Mutations in a minibinder against Leptospirillum phosphopantetheine adenylyltransferase

The target was phosphopantetheine adenylyltransferase from Leptospirillum, an enzyme of coenzyme A biosynthesis.

Target sequence: MIRRAVYPGTFDPVTYGHLDMLTRGLSVFDEIIIAVAENLRKSPLFSLEERIKLLQSVVPAPPPVIRVEGFSTMLVDFVRSKDACAILRGVRAVADFDFELRMALVNQTFAKEIETVFLMPSEKYIFITSTMIREVAELGGDLSFFVPPAVEKALFDKFSGENK

Starting binder, 65 residues: MKAERIKLKIKGQTLYKYIIYTDDGDVYSFIVLADDDDDSDESPVPVYDPKAGKIKVLLAKRVKQ

Structure prediction before any mutation:
């Protein structure tokens, strides 16, 4: 039996924190589908296609072990469409746990068979967020500790290309 | 609200499934990957209480397996 989980997020961009979650998730699951949110209320730094391509370039395992797909439906509908049994989420701080537990309840109300599996990132990645990464990049800071080289280059290109 | 805890072993990893029984008669659950085994009869678990709109800490009772 294949244990398949969905790891949802914006990934704008992907960080070492996300990659740590994938490595830890593969200790439990056989396959992980990274579900990249298509319909965002705010403008992302990277387009959906850019976010998917960046993820594909840095994930620790190839398809079918790790697949990257966009989604625009309700999360539980996407999970069902992939015959996945679980939603994978990271919990970095106590304050985030309130939101995550509420969302786990909501998702299970709509799909009782789908459970959320929580993991805590490694200590060295626990503070990393895509928002902080974008802010550091905009200020010209060194990102090599937070994101893979391909992502760092993509961030540099986004902000240095402003001269066009 | 009441909580139970079930130990799971998946690919050599220990996970704990928490089953939450709400005052409305609903049941929900979530799973946490554990680093260590814990055979305690009760363990504290944060849970979302939809009636109160906030997190509460319950003592989850170990389910005999």
């Amino acid at each position: 039996m294949i244990r398949r989980a969905v790891y949802p997020g914006t990934f704008d961009p992907v960080t070492y924190g996300h990659l740590d979650m994938l490595t830890r998730g593969l200790s439990v699951f056989d396959e992980i589908i990274i579900a990249v949110a298509e319909n965002l209320r705010k403008s992302p730094l990277f387009s959906l296609e850019e976010r998917i391509k960046l993820l594909q370039s840095v994930v620790p395992a190839p398809p079918p072990v790790i697949r990257v797909e966009g989604f625009s439906t309700m999360l539980v509908d996407f999970v069902r469409s992939k015959d996945a049994c679980a939603i994978l989420r990271g919990v970095r701080a106590v304050a985030d746990f309130d939101f995550e537990l509420r969302m786990a309840l909501v998702n299970q109300t709509f799909a009782k068979e789908i459970e959320t599996v929580f993991l805590m990132p490694s200590e060295k990645y626990i503070f990393i967020t895509s928002t902080m990464i974008r802010e550091v990049a905009e200020l010209g800071g060194d990102l090599s500790f937070f994101v893979p080289p391909a992502v760092e280059k993509a961030l540099f290109d986004k902000f240095s290309g402003e001269n066009k | 609200m009441k909580a139970e805890r079930i130990k799971l072993k998946i690919k050599g990893q220990t996970l704990y499934k928490y089953i939450i029984y709400t005052d409305d008669g609903d049941v929900y659950s979530f799973i946490v990957l554990a680093d260590d085994d814990d055979d305690s009869d009760e363990s504290p678990v944060p849970v979302y209480d939809p009636k109160a709109g906030k997190i509460k800490v319950l003592l989850a009772k170990r389910v005999k397996q």

The target's site centred on a strand running from E115 to L119. On one side lay a helical face carrying F97, D98, L101, R102, L105 and Q108, and on the other lay R3 and the stretch from L26 to D30. The binder's third strand paired with the target's strand through backbone hydrogen bonds.

All structures and binding outcomes here were computed, with no affinity measurements behind them. Each design was made from, and compared with, the best one so far, called the reference. Mutations always refer to the binder.

Design 1. V32M changed a third-strand valine that only grazed the target's F118. Compared with the starting binder, it produced equivalent predicted binding. The longer methionine lay against both F97 and F118 of the target, but this added nonpolar contact brought no clear benefit, and the mutation was not kept.

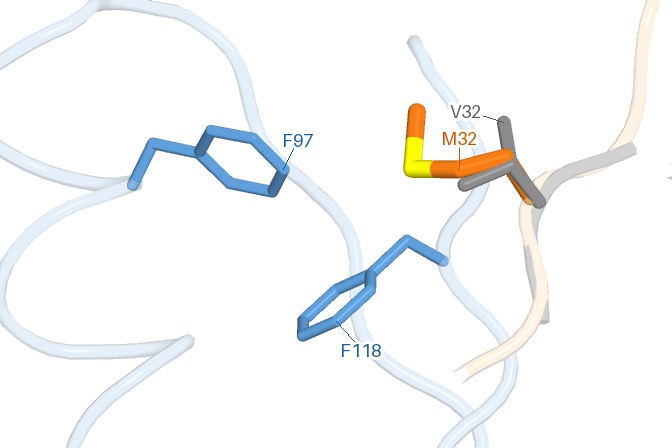
V32M beside the target's F97 and F118, with the old side chain in gray, the new one in orange and target residues in blue. These views use one predicted model apiece and draw its polar contacts as dashes; a bond that most other predictions lack is treated as absent in the text.

Design 2. P46K replaced a fourth-strand proline that rested on the target's F97 and L101. Predicted binding under this mutation was improved. The lysine kept the F97 contact, gave up L101 and formed a salt bridge with the target's D98. Lysine probably suited this spot because its hydrocarbon stem could lie along an aromatic ring while its charged tip reached the neighbouring acid. This design became the reference.

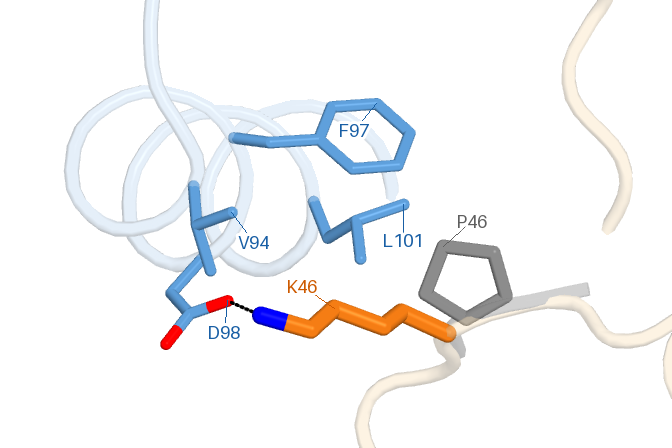
P46K with the target's V94, F97, D98 and L101.

Design 3. V32F+K46L altered the binder's valine against target F118 and its lysine at target F97 and D98. The model estimated that the pair greatly diminished binding. Phenylalanine touched F97 and F118, and leucine still touched F97, but the salt bridge was gone. Losing that charge pair was a plausible cause, although the bulky ring at position 32 may also have contributed. Neither mutation was kept.

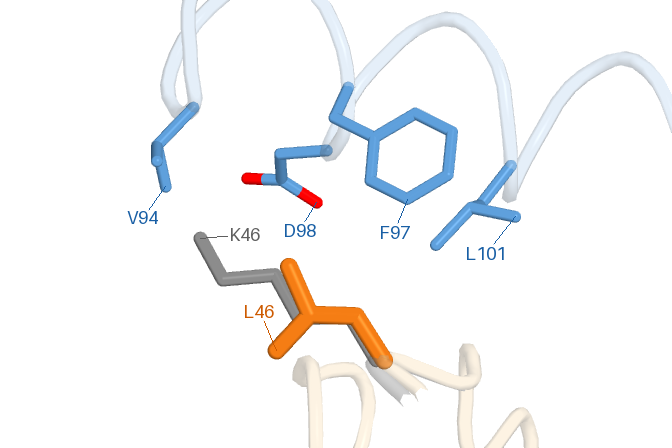
K46L with the target's V94, F97, D98 and L101.

Design 4. I10Y+K46Y put tyrosines in place of the first-strand isoleucine, which leaned on the target's R3 and V28, and the lysine paired with the target's D98. Against the reference, this produced far looser predicted binding. The binder could not be placed reliably, so no new contacts could be read. Tyrosine could not supply the lysine's charge and may have been too large at position 10, but the two effects were inseparable. The reference stood.

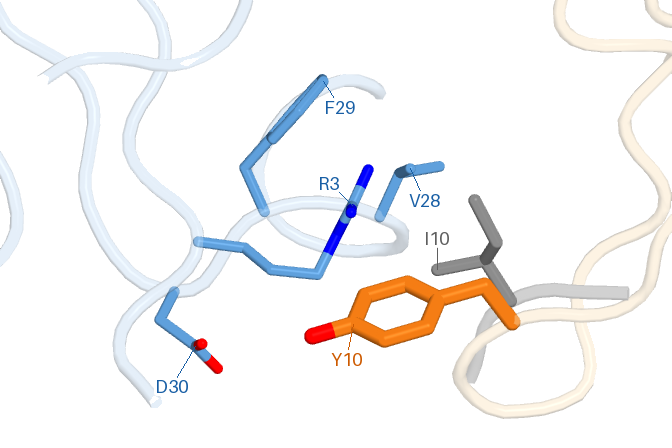
I10Y with the target's R3, V28, F29 and D30.

Design 5. Q13E+V32I changed a second-strand glutamine lying over the target's S27 and V28, along with the valine against the target's F118. Binding was predicted to be preserved. Glutamate kept both contacts and added a hydrogen bond to S27, while isoleucine met F118 as valine had. Both replacements resembled the originals in shape, which probably explained the tolerance. They were not carried forward.

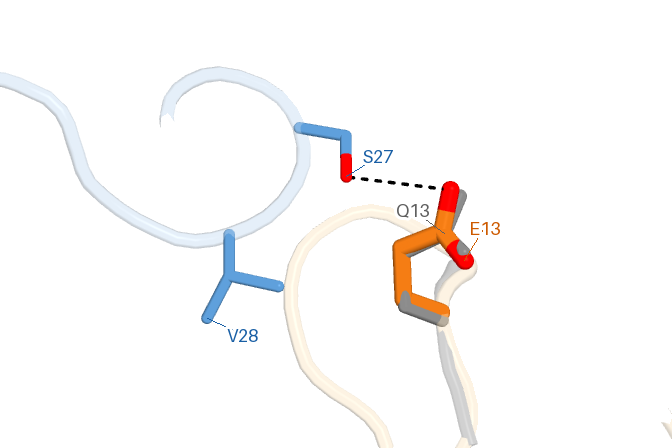
Q13E with the target's S27 and V28.

Design 6. V47M+Y48Q changed neighbours on the fourth strand: a valine that brushed the target's L101 and a tyrosine spread across its L101, R102 and L105. The model estimated that these mutations sharply diminished binding. Methionine reached L105, and glutamine hydrogen-bonded to R102 without covering either leucine. Binder F30 gained contact with target F97, but binder K17, K46 and I55 lost their packing against target E115, F97 and D98, respectively. Removing the broad ring may have unsettled the interface, though the methionine could have shared the blame. Both were dropped.

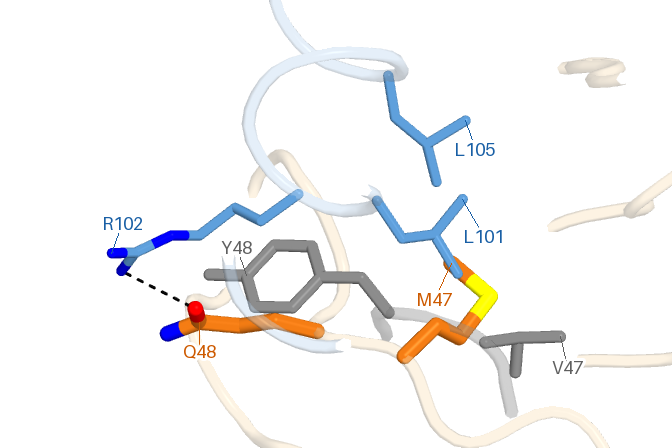
V47M+Y48Q with the target's L101, R102 and L105.

Design 7. L33P+Y48F changed the same tyrosine and a third-strand leucine, which touched the target's V28 and L119 and shared backbone hydrogen bonding with its F118. The pair produced much looser predicted binding than the reference. Proline made only glancing contact with F118 and L119, and phenylalanine held R102 and L105 but not L101. Binder Q13 and I31 also lost their packing against target V28 and E115, respectively. Proline has no backbone NH to donate, so broken strand pairing was the likelier cause, although Y48F was not tested alone. The design was set aside.

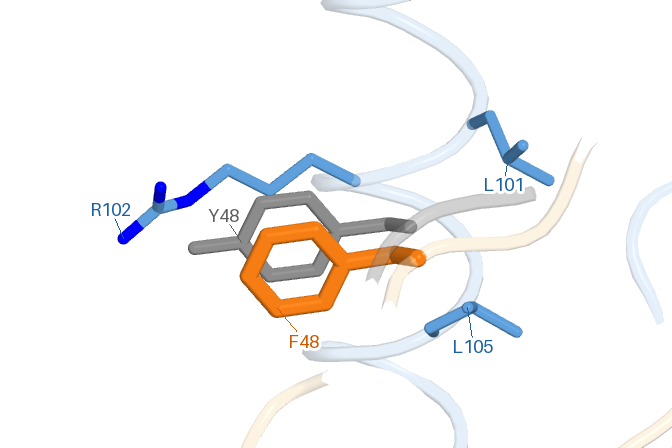
Y48F with the target's L101, R102 and L105.

Design 8. V32M+K51V changed the valine against the target's F118 and a loop lysine with no lasting hold on the target. Modelled binding under the pair was improved. Methionine again spanned the target's F97 and F118, while V51 stayed clear of the interface. Elsewhere, binder D26 gained a salt bridge and binder V27 a backbone hydrogen bond, both to target K112, and binder K46 reached target L101. The binder may have settled a little differently. V32M alone had been neutral before K46 was present, so neither mutation could take sole credit. Both entered the reference.

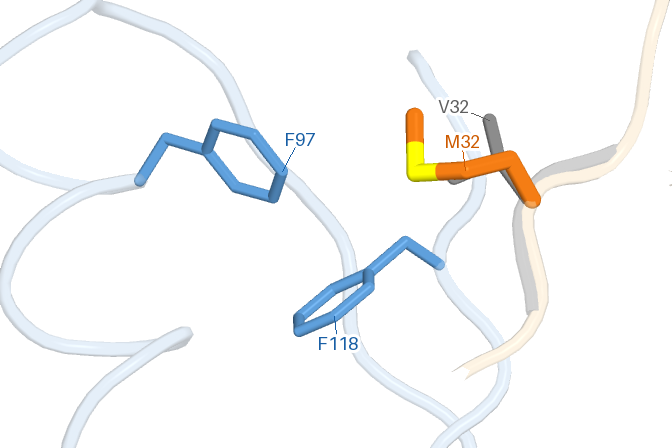
V32M with the target's F97 and F118.

Design 9. I10F+Y48K replaced the isoleucine against the target's R3 and V28 and the tyrosine over its L101, R102 and L105. The model estimated that this severely diminished binding, and it gave no dependable arrangement of the complex. As with tyrosine earlier, an aromatic ring may have fitted poorly at position 10. Lysine at 48 would also have removed a flat surface and brought a positive charge near R102. Either could have accounted for the loss, and neither was kept.

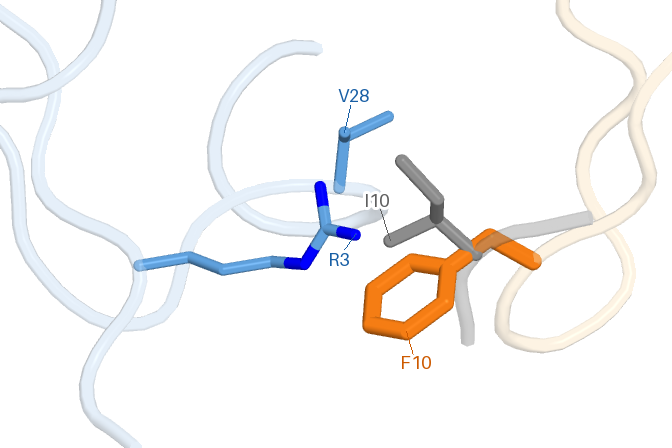
I10F with the target's R3 and V28.

Design 10. V47A shortened the valine that skimmed the target's L101. Compared with the reference, it produced equivalent predicted binding. Alanine skimmed L101 too, and binder K46 lost its own contact with that leucine at no evident cost. Position 47 appeared to contribute little directly, and the valine stayed.

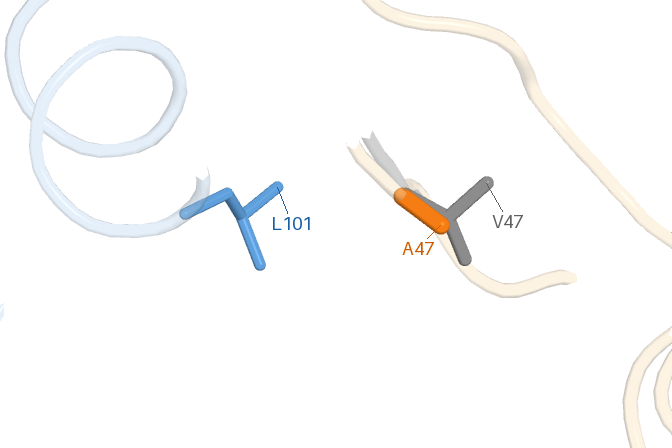
V47A with the target's L101.

Design 11. L15R+D35E changed a second-strand leucine seated on the target's V28 and a loop aspartate that made no regular target contact. Predicted binding was heavily impaired, and the binder's position became too uncertain to assign contacts. D35E was a conservative change away from the interface, so the likelier problem was a long, charged arginine where leucine had covered a nonpolar surface. That inference was not tested separately, and the reference was retained.

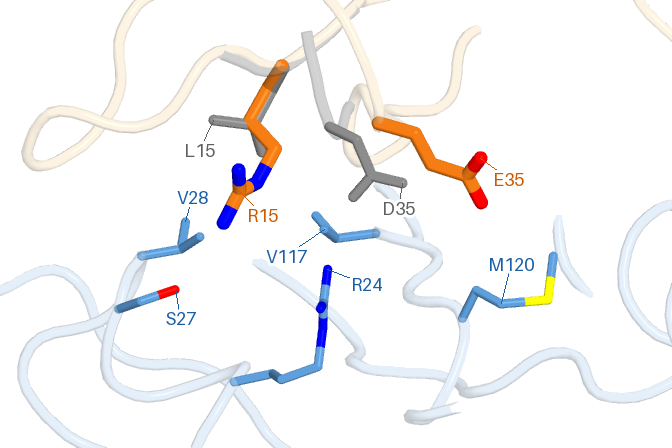
L15R+D35E, laid onto the earlier design's pose, with the target's R24, S27, V28, V117 and M120.

Design 12. D36K+I55V reversed the charge of a loop residue that did not engage the target and trimmed a fifth-strand isoleucine touching the target's D98 and L101. The model estimated that the pair boosted binding. Valine kept both contacts and the lysine made no stable ones, so the contacts did not explain the gain. A subtler fit or the altered overall charge might have been responsible. Both mutations were carried into the new reference.

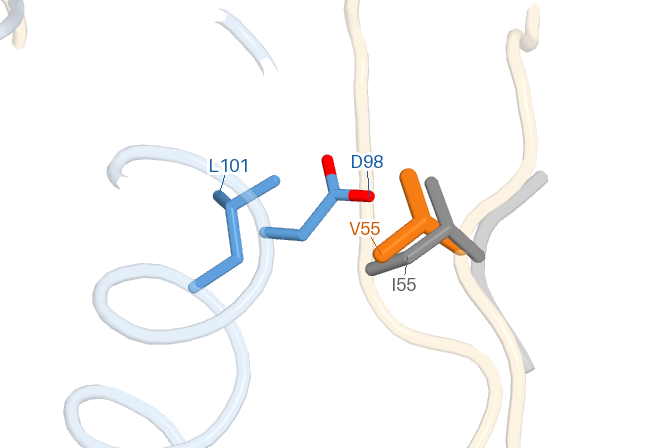
I55V with the target's D98 and L101.

Design 13. Q13R replaced the glutamine over the target's S27 and V28. It produced predicted binding equivalent to that of the reference. Arginine retained both contacts and hydrogen-bonded to S27, but came close to the like charge of the target's R24. Since glutamate had also been tolerated here, charge seemed to matter little at this position. The glutamine was retained.

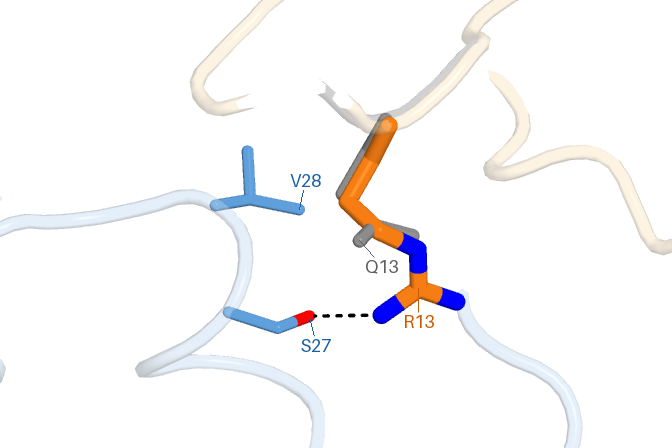
Q13R with the target's S27 and V28.

Design 14. V47A, at the valine that lightly touched the target's L101, was tried again in the newer reference. Computed binding was preserved. Alanine made the same marginal contact, supporting the view that the valine's branches added little. The reference did not change.

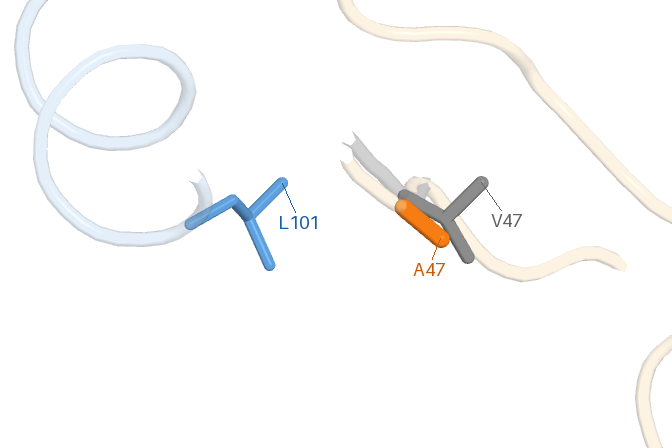
V47A with the target's L101.

Design 15. D41E lengthened an acidic loop residue that had no persistent contact with the target. The model estimated that it left binding essentially unchanged. Glutamate kept the charge and likewise stayed off the target, probably leaving the interface undisturbed. It was not adopted.

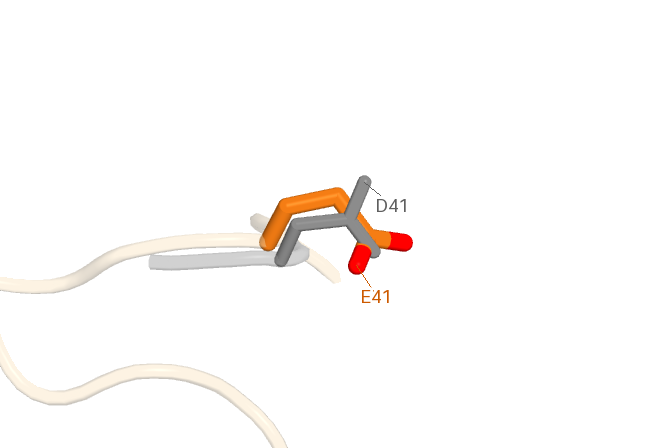
D41E, with no target residue near enough to be drawn.

Design 16. V27T changed a third-strand valine whose backbone hydrogen-bonded to the target's K112. Against the reference, it produced about the same predicted binding. Threonine, similar in shape but more polar, made only faint contact with K112, suggesting that this peripheral hydrogen bond was dispensable. The valine remained.

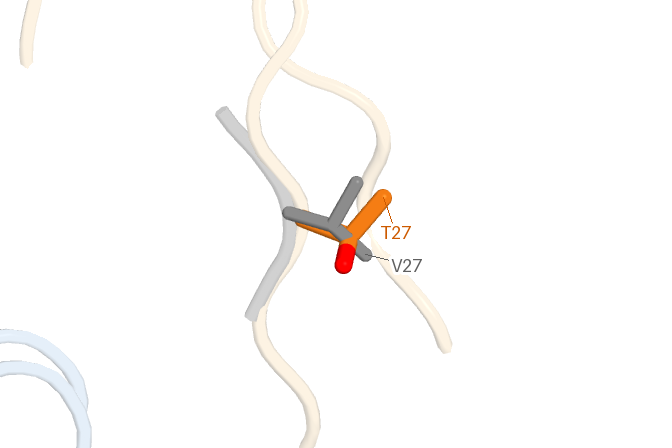
V27T, with no target residue near enough to be drawn.

Design 17. K11S+V47I changed the valine at the edge of the target's L101 and a well-connected loop lysine. That lysine hydrogen-bonded to the backbone of the target's L26 and F29, lay along its S27 and V28, and formed a salt bridge with its D30. Predicted binding under the pair was impaired. Serine exchanged this network for a hydrogen bond to the target's R3, while isoleucine remained marginal at L101. The short, neutral serine was the probable cause, since position 47 had tolerated alanine, though the pair did not prove it. Neither was kept.

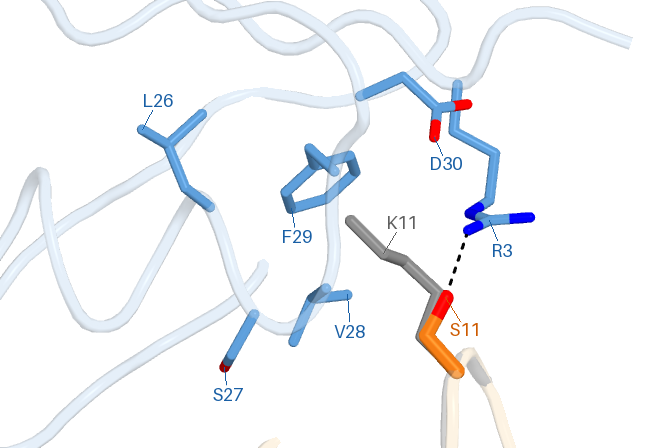
K11S with the target's R3, L26, S27, V28, F29 and D30.

Design 18. M32I+K46P replaced the methionine across the target's F97 and F118 and the lysine that touched its F97 and L101 and paired with its D98. The model estimated that this greatly diminished binding. Isoleucine scarcely reached the two phenylalanines, and proline kept the nonpolar contacts without the salt bridge. The result agreed with the earlier advantage of lysine over proline, and looser packing at position 32 may have added to the loss. The reference stood.

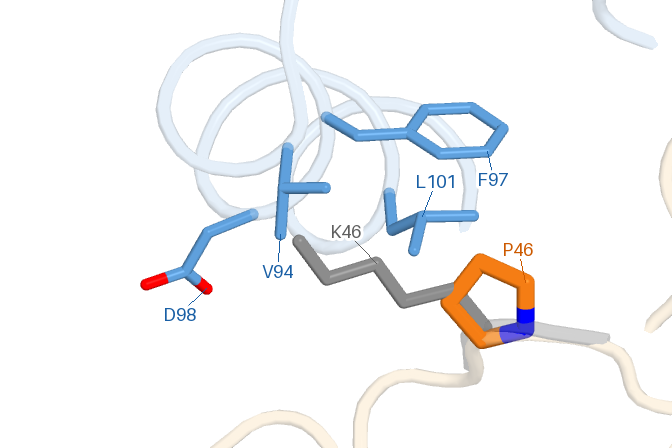
K46P with the target's V94, F97, D98 and L101.

Design 19. Q13R+V27T combined changes to the glutamine over the target's S27 and V28 and the valine whose backbone bonded to its K112. Compared with the reference, the pair produced equivalent predicted binding. Arginine kept its contacts and again hydrogen-bonded to S27, close to the target's R24. This time threonine retained the backbone bond to K112. Both positions appeared permissive, and neither mutation was adopted.

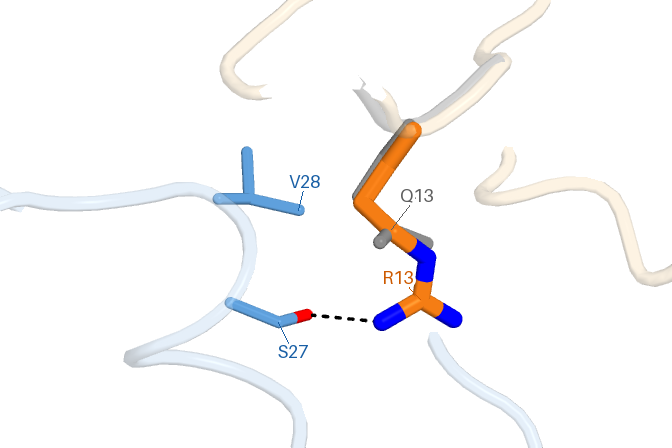
Q13R with the target's S27 and V28.

The best overall was design 12, which carried V32M+D36K+P46K+K51V+I55V. It was predicted to bind far better than the starting binder, with a confidently modelled interface.

Final binder: MKAERIKLKIKGQTLYKYIIYTDDGDVYSFIMLADKDDDSDESPVKVYDPVAGKVKVLLAKRVKQ

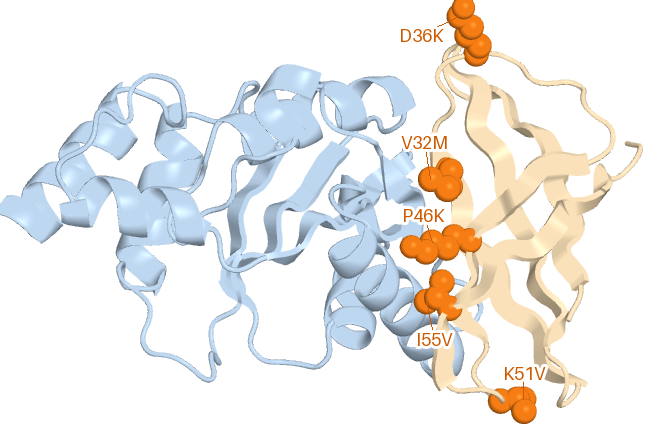
The whole final complex, with the target in pale blue, the binder in pale orange and the side chains that differ from the start as orange spheres.

The predictions favored a binder that kept its strand pairing, from I31 and L33 to the target's T116 and F118, with nonpolar side chains covering both flanks. On the helical flank, binder F30 and M32 met the target's F97, L101 and F118 between them, and Y48 spanned its L101, R102 and L105. On the other flank, the aliphatic binder residues I10, L15 and L33 gathered around the target's V28. Long, positive side chains were favored beside the target's acids: K46 at D98, the only gain traced to a single mutation, and probably K11 at D30. Binder S29 and K17 supplied polar contacts at the target's Q108 and E115 but were never varied.

The predictions disfavored designs with an uncharged residue at binder position 46, a ring at 10, serine at 11, arginine at 15, proline at 33 or any of the tested replacements for Y48. Most of these warnings rested on paired mutations and remained inferences. Binder positions 13, 27 and 41, and alanine at 47, offered room for change with little predicted effect on binding.